The starting design was a 115-residue nanobody (VHH) modelled with all three CDR loops against its target, a FecR protein domain-containing protein from Burkholderiales.

Target sequence: MRSLLLCLALWGSAAFAQPVCEVMAVSGEAQRVDGKALAVGDKLDVGTTLRTGGNGRVRLRFIDGSVLVLADRSQLRIEAFSASASQPRAAELLLELGLIGQRVTPSASGSWQVRTPTAVTAVRGTEFSVEVGDDLATAVHVKAGEVDVEATGAQARAAKPRRPVRLAKALNGTRCDASECGAAVAWAAERVARVDQRLGSLD

Starting nanobody: QLQLVESGGGLVQAGGSMRLSCAASRNIGLDYMGWHRQAPGKQRELVAKILFDDTDYADSVKGRFTISRDNTKNTVYLQMNSLKVEDTAVYYCAAIDFKEIELYWGQGTQVTVSS

Co-folded model of the target and the binder:
Amino acid sequence: MRSLLLCLALWGSAAFAQPVCEVMAVSGEAQRVDGKALAVGDKLDVGTTLRTGGNGRVRLRFIDGSVLVLADRSQLRIEAFSASASQPRAAELLLELGLIGQRVTPSASGSWQVRTPTAVTAVRGTEFSVEVGDDLATAVHVKAGEVDVEATGAQARAAKPRRPVRLAKALNGTRCDASECGAAVAWAAERVARVDQRLGSLD
Amino acid sequence: QLQLVESGGGLVQAGGSMRLSCAASRNIGLDYMGWHRQAPGKQRELVAKILFDDTDYADSVKGRFTISRDNTKNTVYLQMNSLKVEDTAVYYCAAIDFKEIELYWGQGTQVTVSS
């Protein structure tokens, strides 16, 4: 009867449609890569690619409470995201070009990675920005917490593995190109202010 | 593998005009296309770019150079007017293939402006 099979089929169907973030704010030109404009309240799935124009900005809230801002002239793909009360967060974002700022909900066992053409960042609970320029070099800056940055560009992949560059509040920025990441340095306040202006509030 | 082929360079007198073309060997979408140049003894510098729907120009060429694209031909153009001796350089086309997220460069074309 009562069959256990009916119960299993119903549970399976309910598991398919889980968005991983919601659009909390939009300004200027912002869309999915297929051309559909983003609107506040839109729910996004893994596999979505977002694009902003020269005056565009999007704020996302992920299901783990983390917040991400996609600044102007940027393209971001959500590669993977899972999180639940019973499973550690697993998040992977691909920043193809432009600037994101993030405030990542702390998680002792969960992961949050941002990949770019030339670097990968790994965090557990930080506020940080990642920018990919027209040369596909990656600039990473930490406002709070710690970030590990590893070079992953074409020339870096051909070389022997190197230790990640650790960023924290005192030495809070680095730049990676196709071959390596620079040593952590303190970014000047004026540079940080320009990044903050493009990102706005992460609240 | 993507190839970018520049054409249209050569010798021109100061005050003259020249049009460069850069054809991509396959359809990559032209969301990022740029022209860079490198004069002897100088670093390569951005001249003009298209990024999504925006164009951008170096200050030294604003009002004289125009970047445009023809997506049906997978080609970007650089129209160079009112050329100066200072515009003498090797000009390189650059493109990003967003499917592979790779930056590609052409081999360059020489532009020589004589006084």

Every structure and every change in binding described here was predicted, not measured. Numbering runs sequentially along each chain and follows no antibody scheme.

CDR3 made the most hydrophobic part of the interface. Its Ile96 and Leu103 met target Leu136, Phe98 lay against target Glu96 and Leu97, and Ile101 reached target Leu94, Glu96 and Pro117. From CDR1, Tyr32 rested on target Asp134, and Asp31 paired with target Arg51. In CDR2, Lys49 and Asp54 formed salt bridges with target Asp134 and Arg73 respectively, while Phe52 covered target Arg51, Ser74 and Gln75.

## I96V

The I96V variant, set against the starting design, was predicted to be a far weaker binder. Binder Ile96 had rested against Leu136 on a target strand, but with valine no reliable pose emerged. Valine keeps the branch at the beta carbon and is one carbon smaller, which suggested that this contact needed isoleucine's reach.

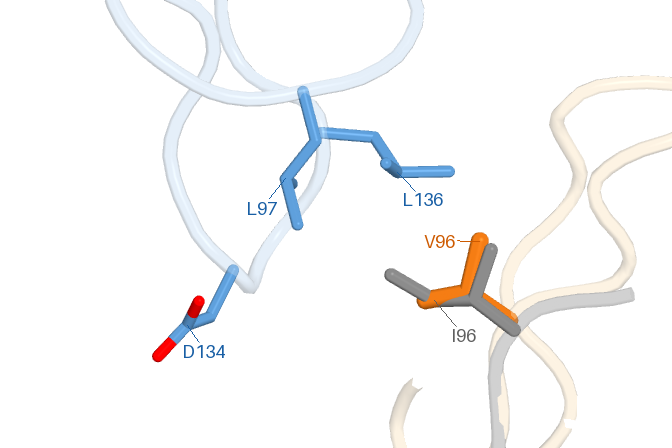
I96V laid onto the earlier pose, with the old side chain gray, the new one orange, and target Leu97, Asp134 and Leu136 blue. Each close-up shows one of several predicted models, with close polar atoms joined by dashes; the text goes by what most predictions agree on, which may be fewer bonds.

## L103A

With L103A, the binder performed in the model like the current lead, still the starting design, and the replacement was not kept. Leucine had touched target Asp135 and Leu136, whereas alanine reached only Leu136. The pose shifted: binder Tyr32 moved from target Asp134 to Leu136, binder Phe52 gained target Val33, and binder Asp31 lost its salt bridge. The rearrangement may have compensated for the smaller side chain.

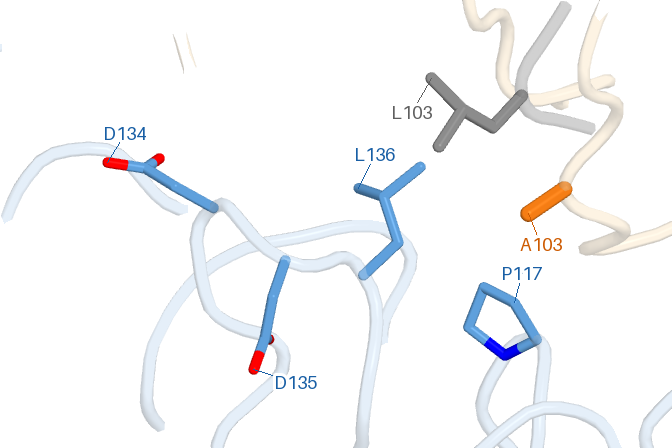
L103A with target Pro117, Asp134, Asp135 and Leu136.

## L103T

According to the model, L103T likely diminished binding greatly. Leucine's contacts with target Asp135 and Leu136 gave way to a complex with no dependable arrangement. Since alanine had been tolerated, lost bulk was an unlikely cause. Threonine's hydroxyl or its beta branch may have suited the site poorly.

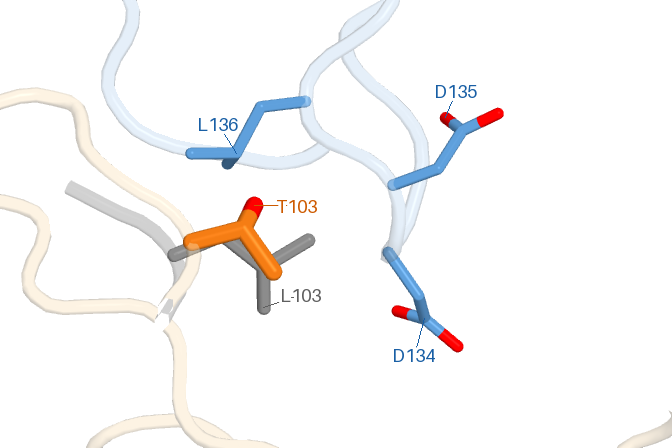
L103T laid onto the earlier pose, beside target Asp134, Asp135 and Leu136.

## Y32R

After Y32R, the binder was expected to hold the target far more loosely than the current lead did. The tyrosine ring had lain against target Asp134, while the arginine variant could not be placed with confidence. Arginine can pair with aspartate, but that possibility apparently did not make up for losing the ring.

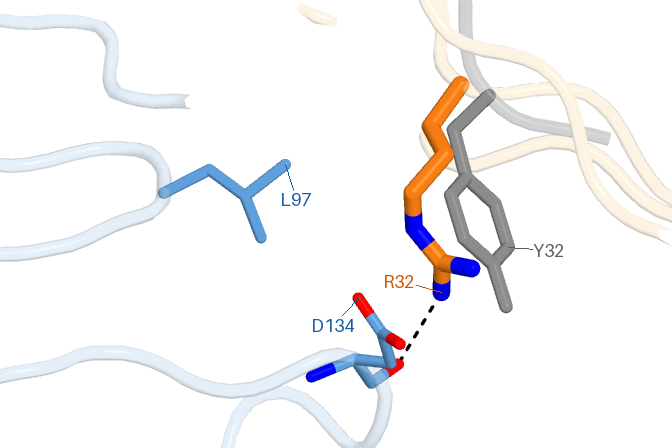
Y32R near target Leu97 and Asp134.

## I96Q

Compared with the current lead, the I96Q variant was a much weaker binder in the prediction. Isoleucine's contact with target Leu136 had no identifiable successor, because the pose became uncertain. A glutamine amide needs hydrogen-bond partners when buried, and a leucine side chain offers none, which may explain the loss.

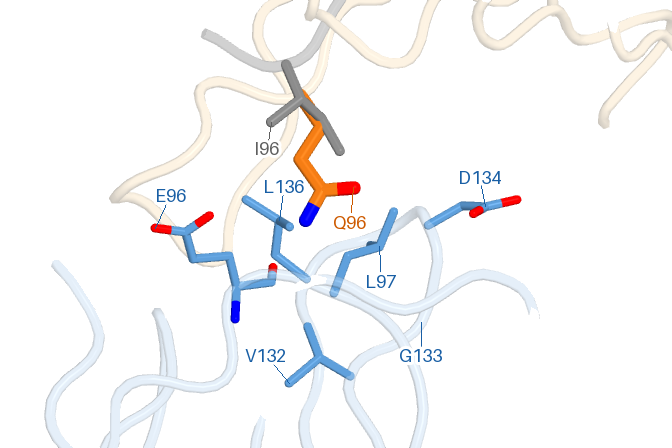
I96Q laid onto the earlier pose, among target residues including Leu97, Asp134 and Leu136.

## K49R

When K49R was assessed, the binder outperformed the current lead in predicted binding. Like lysine, arginine lay against target Asp134 and formed a salt bridge with it, although it also came close to the like charge of target Arg73. Binder Tyr32 gained a hydrogen bond to target Asp134, and binder Asp56 a salt bridge with target Arg73. This wider polar network plausibly outweighed the repulsion. K49R was carried forward.

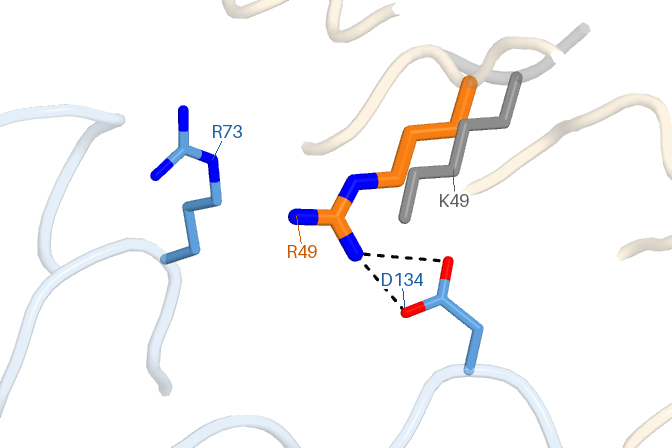
K49R with target Arg73 and Asp134.

## L103R

The model indicated that L103R likely reduced binding sharply relative to the new lead. Where leucine had fitted against target Asp135 and Leu136, arginine yielded no trustworthy pose. Despite the nearby aspartate, a long, charged side chain seemed a poor match for this nonpolar contact.

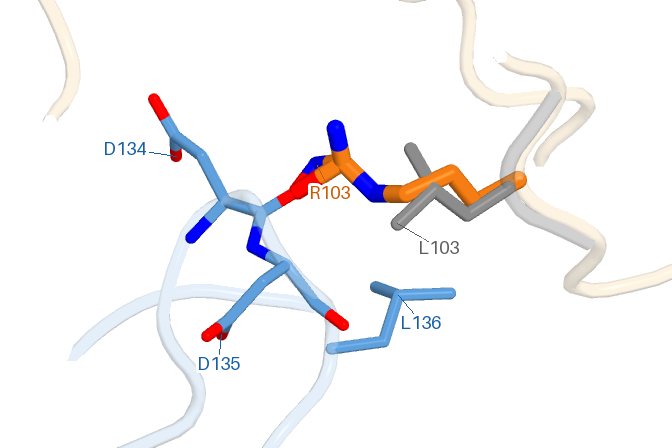
L103R beside target Asp134, Asp135 and Leu136.

## I96L

After I96L, the binder's computed hold on the target was far looser than the current lead's. Leucine still touched target Leu136, as isoleucine had, so the contacts did not explain the result. The two are isomers that branch at different carbons. Taken with valine and glutamine, this suggested a need for isoleucine's particular shape as well as its hydrophobicity.

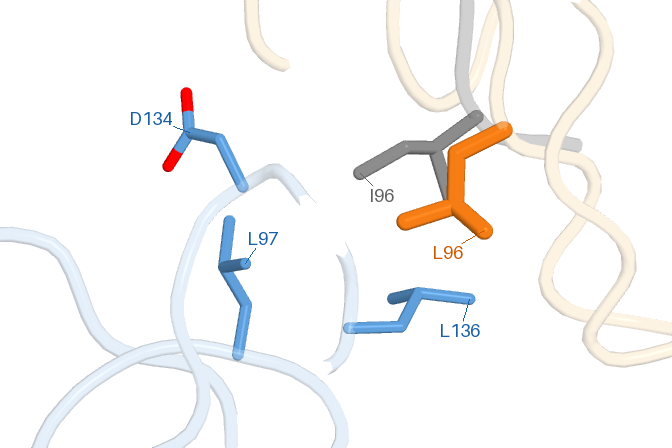
I96L with target Leu97, Asp134 and Leu136.

## L103F

The L103F variant, set against the current lead, was modelled as a far weaker binder. Leucine had met target Asp135 and Leu136, but phenylalanine left the binder without a well-defined placement. Hydrophobicity alone was evidently insufficient, perhaps because a broad, rigid ring did not fit the space.

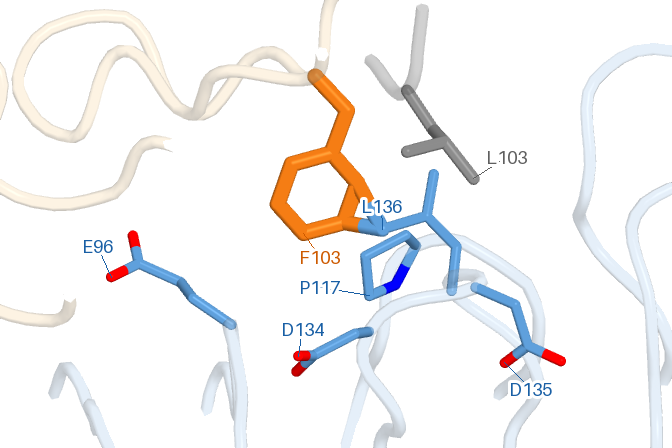
L103F among target Glu96, Pro117, Asp134, Asp135 and Leu136.

## F52Y

With F52Y, the binder was predicted to outperform the current lead. Tyrosine kept phenylalanine's contacts with target Arg51 and Gln75 and added target Val33. Binder Asp53 gained a salt bridge with target Arg51, and binder Tyr32 and His36 picked up target Leu97 and Asp134 respectively, while binder Leu51 left target Arg73 and Leu97. The hydroxyl may have suited this partly polar surface, though the benefit could also have come from the wider adjustment. F52Y joined K49R in the lead.

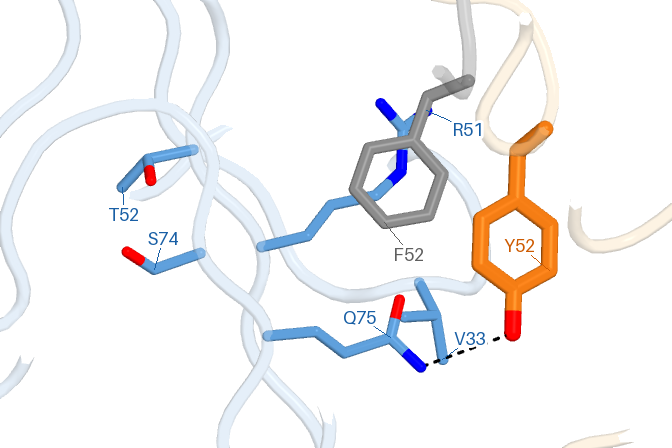
F52Y with target Val33, Arg51, Thr52, Ser74 and Gln75.

## I101L

By the model's account, I101L likely enhanced binding. In the current lead, binder Ile101 touched only target Pro117, whereas leucine reached both Pro117 and Leu94 of the target. Moving the branch one carbon outward probably let the side chain span these nonpolar residues. I101L was kept alongside K49R+F52Y.

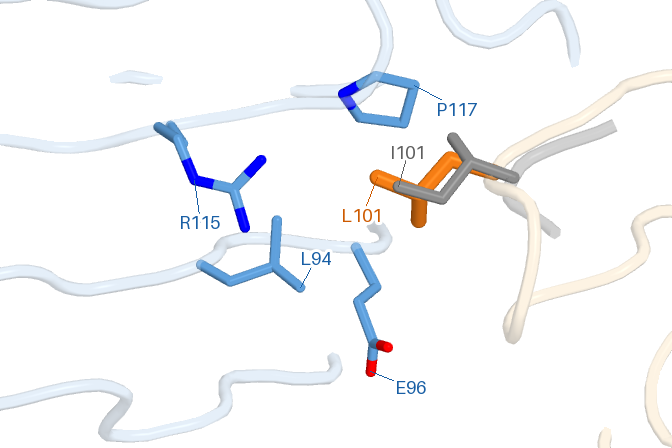
I101L with target Leu94, Glu96, Arg115 and Pro117.

## F98H

After F98H, the binder was expected to hold on about as tightly as the current lead, K49R+F52Y+I101L. Phenylalanine's packing against target Glu96 was exchanged for a backbone hydrogen bond with target Arg77. Binder Tyr32 and His36 also moved from target Asp134 to Leu136. Gains and losses appeared to cancel, and the lead kept phenylalanine.

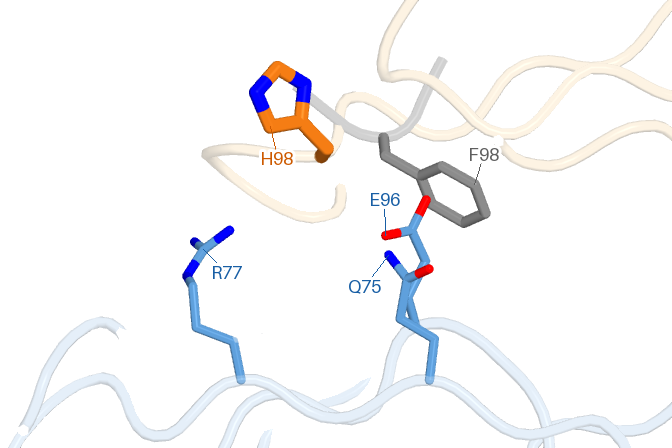
F98H near target Gln75, Arg77 and Glu96.

## D53A

The D53A variant was equivalent to the current lead in predicted binding. Aspartate had formed a salt bridge with target Arg51 but also sat near the negative charge of target Glu29, while alanine made no lasting contact. Removing an attraction and a repulsion together may have left little net change. The replacement was not retained.

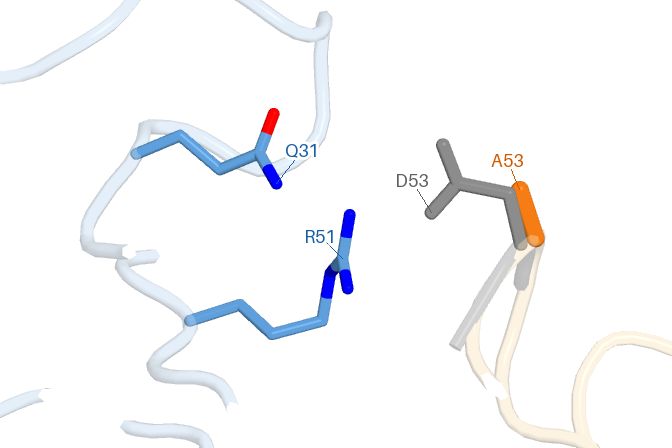
D53A beside target Gln31 and Arg51.

## Y52M

With Y52M, the modelled binder performed like the current lead, which stayed unchanged. Methionine kept the contact with target Arg51 but not the one with target Val33. Binder Asp31 replaced binder Asp53 as the salt-bridge partner of target Arg51, and binder Asp54 gained bonds to target Arg73 and the backbone of target Gly54. Neither the ring nor its hydroxyl seemed essential when neighboring contacts could adjust.

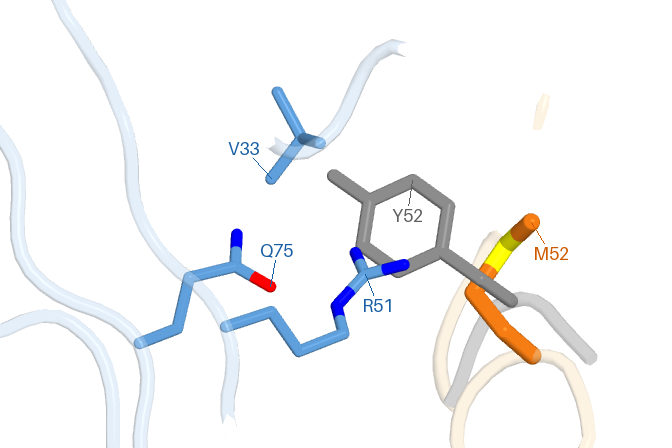
Y52M with target Val33, Arg51 and Gln75.

## L103F on K49R+F52Y+I101L

In this background too, the model indicated that L103F likely weakened binding severely. This time a pose emerged, with phenylalanine keeping target Leu136 and trading target Asp135 for Pro117 and Thr118. Binder Leu101 also gained contacts, but binder Tyr32 and His36 lost theirs with target Asp134. The ring may have gained local packing at the expense of the polar network.

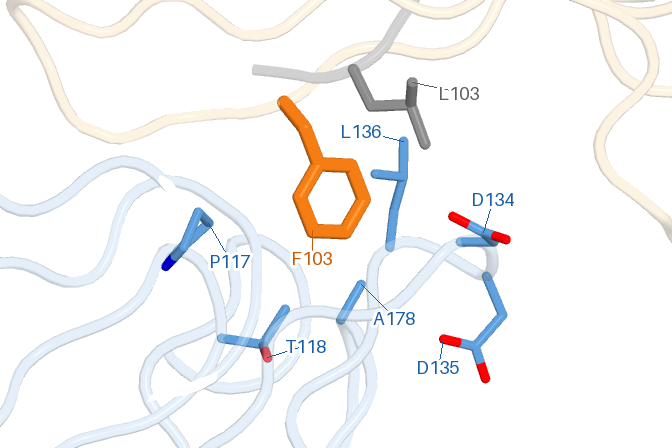
L103F among target residues including Pro117, Thr118, Asp135 and Leu136.

## Y52W

After Y52W, the binder was predicted to grip the target more loosely than the current lead did. Tryptophan stayed on target Arg51 but met target Ser74 and Gln75 in place of Val33. Binder Tyr32 lost target Leu97, and the framework residues His36 and Leu46 lost target Asp134, although CDR2 gained other contacts. The larger ring may have seated the binder less favorably.

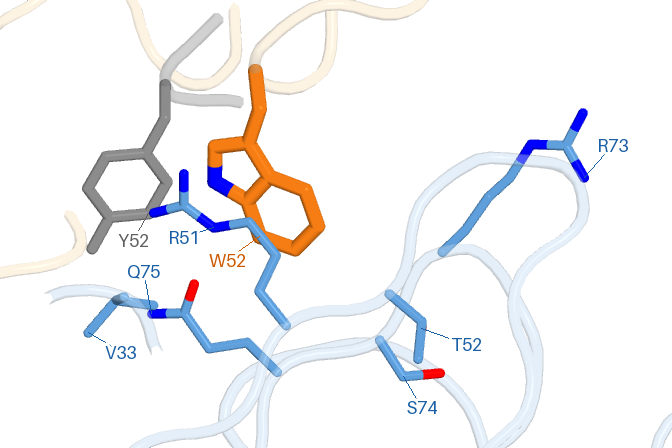
Y52W among target residues including Val33, Arg51, Ser74 and Gln75.

## R49S

Set against the current lead, the R49S variant was computed to be an equivalent binder, and it was not adopted. Serine gave up the salt bridge with target Asp134 but hydrogen-bonded to both that residue and target Arg73, without bringing a like charge near the latter. A positive charge therefore seemed dispensable if other polar contacts took its place.

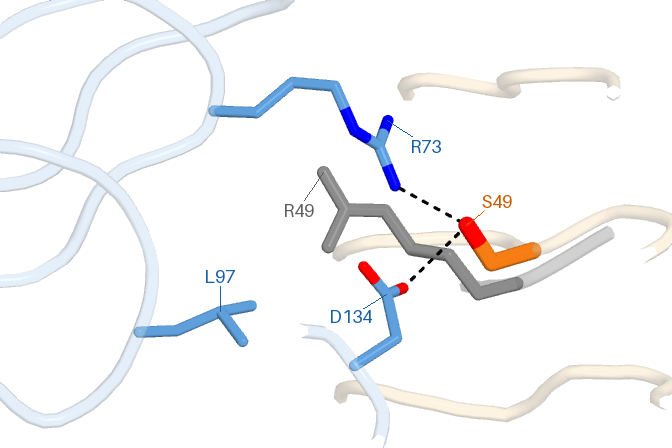
R49S with target Arg73, Leu97 and Asp134.

## What the predictions favored

The best design of the series was K49R+F52Y+I101L. It had a confidently modelled interface and was predicted to bind far better than the starting design.

Final nanobody: QLQLVESGGGLVQAGGSMRLSCAASRNIGLDYMGWHRQAPGKQRELVARILYDDTDYADSVKGRFTISRDNTKNTVYLQMNSLKVEDTAVYYCAAIDFKELELYWGQGTQVTVSS

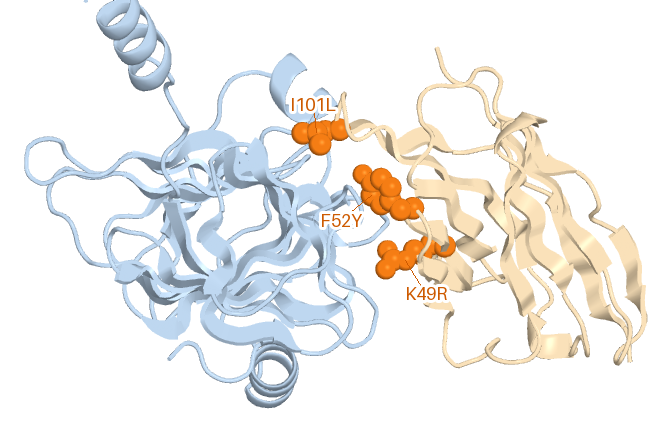
The whole final complex, with the target pale blue, the binder pale orange and the side chains of K49R+F52Y+I101L as orange spheres.

The predictions favored closely fitted aliphatic side chains in CDR3. Against target Leu136, binder position 96 needed isoleucine, with valine, leucine and glutamine all far behind. Binder position 103 accepted leucine or, with a shifted pose, alanine. At binder position 101, leucine was preferred to isoleucine and spanned target Leu94 and Pro117.

Around target Asp134 and Arg73, the predictions favored a polar network involving binder Tyr32 and position 49, where arginine surpassed lysine and serine later matched arginine. Over target Arg51, binder position 52 did best with tyrosine or methionine. Binder positions 53 and 98 each tolerated the one replacement tried.

The replacements to avoid in the binder, on these predictions, were arginine at 32, tryptophan at 52, threonine, arginine or phenylalanine at 103, and even conservative departures from isoleucine at 96.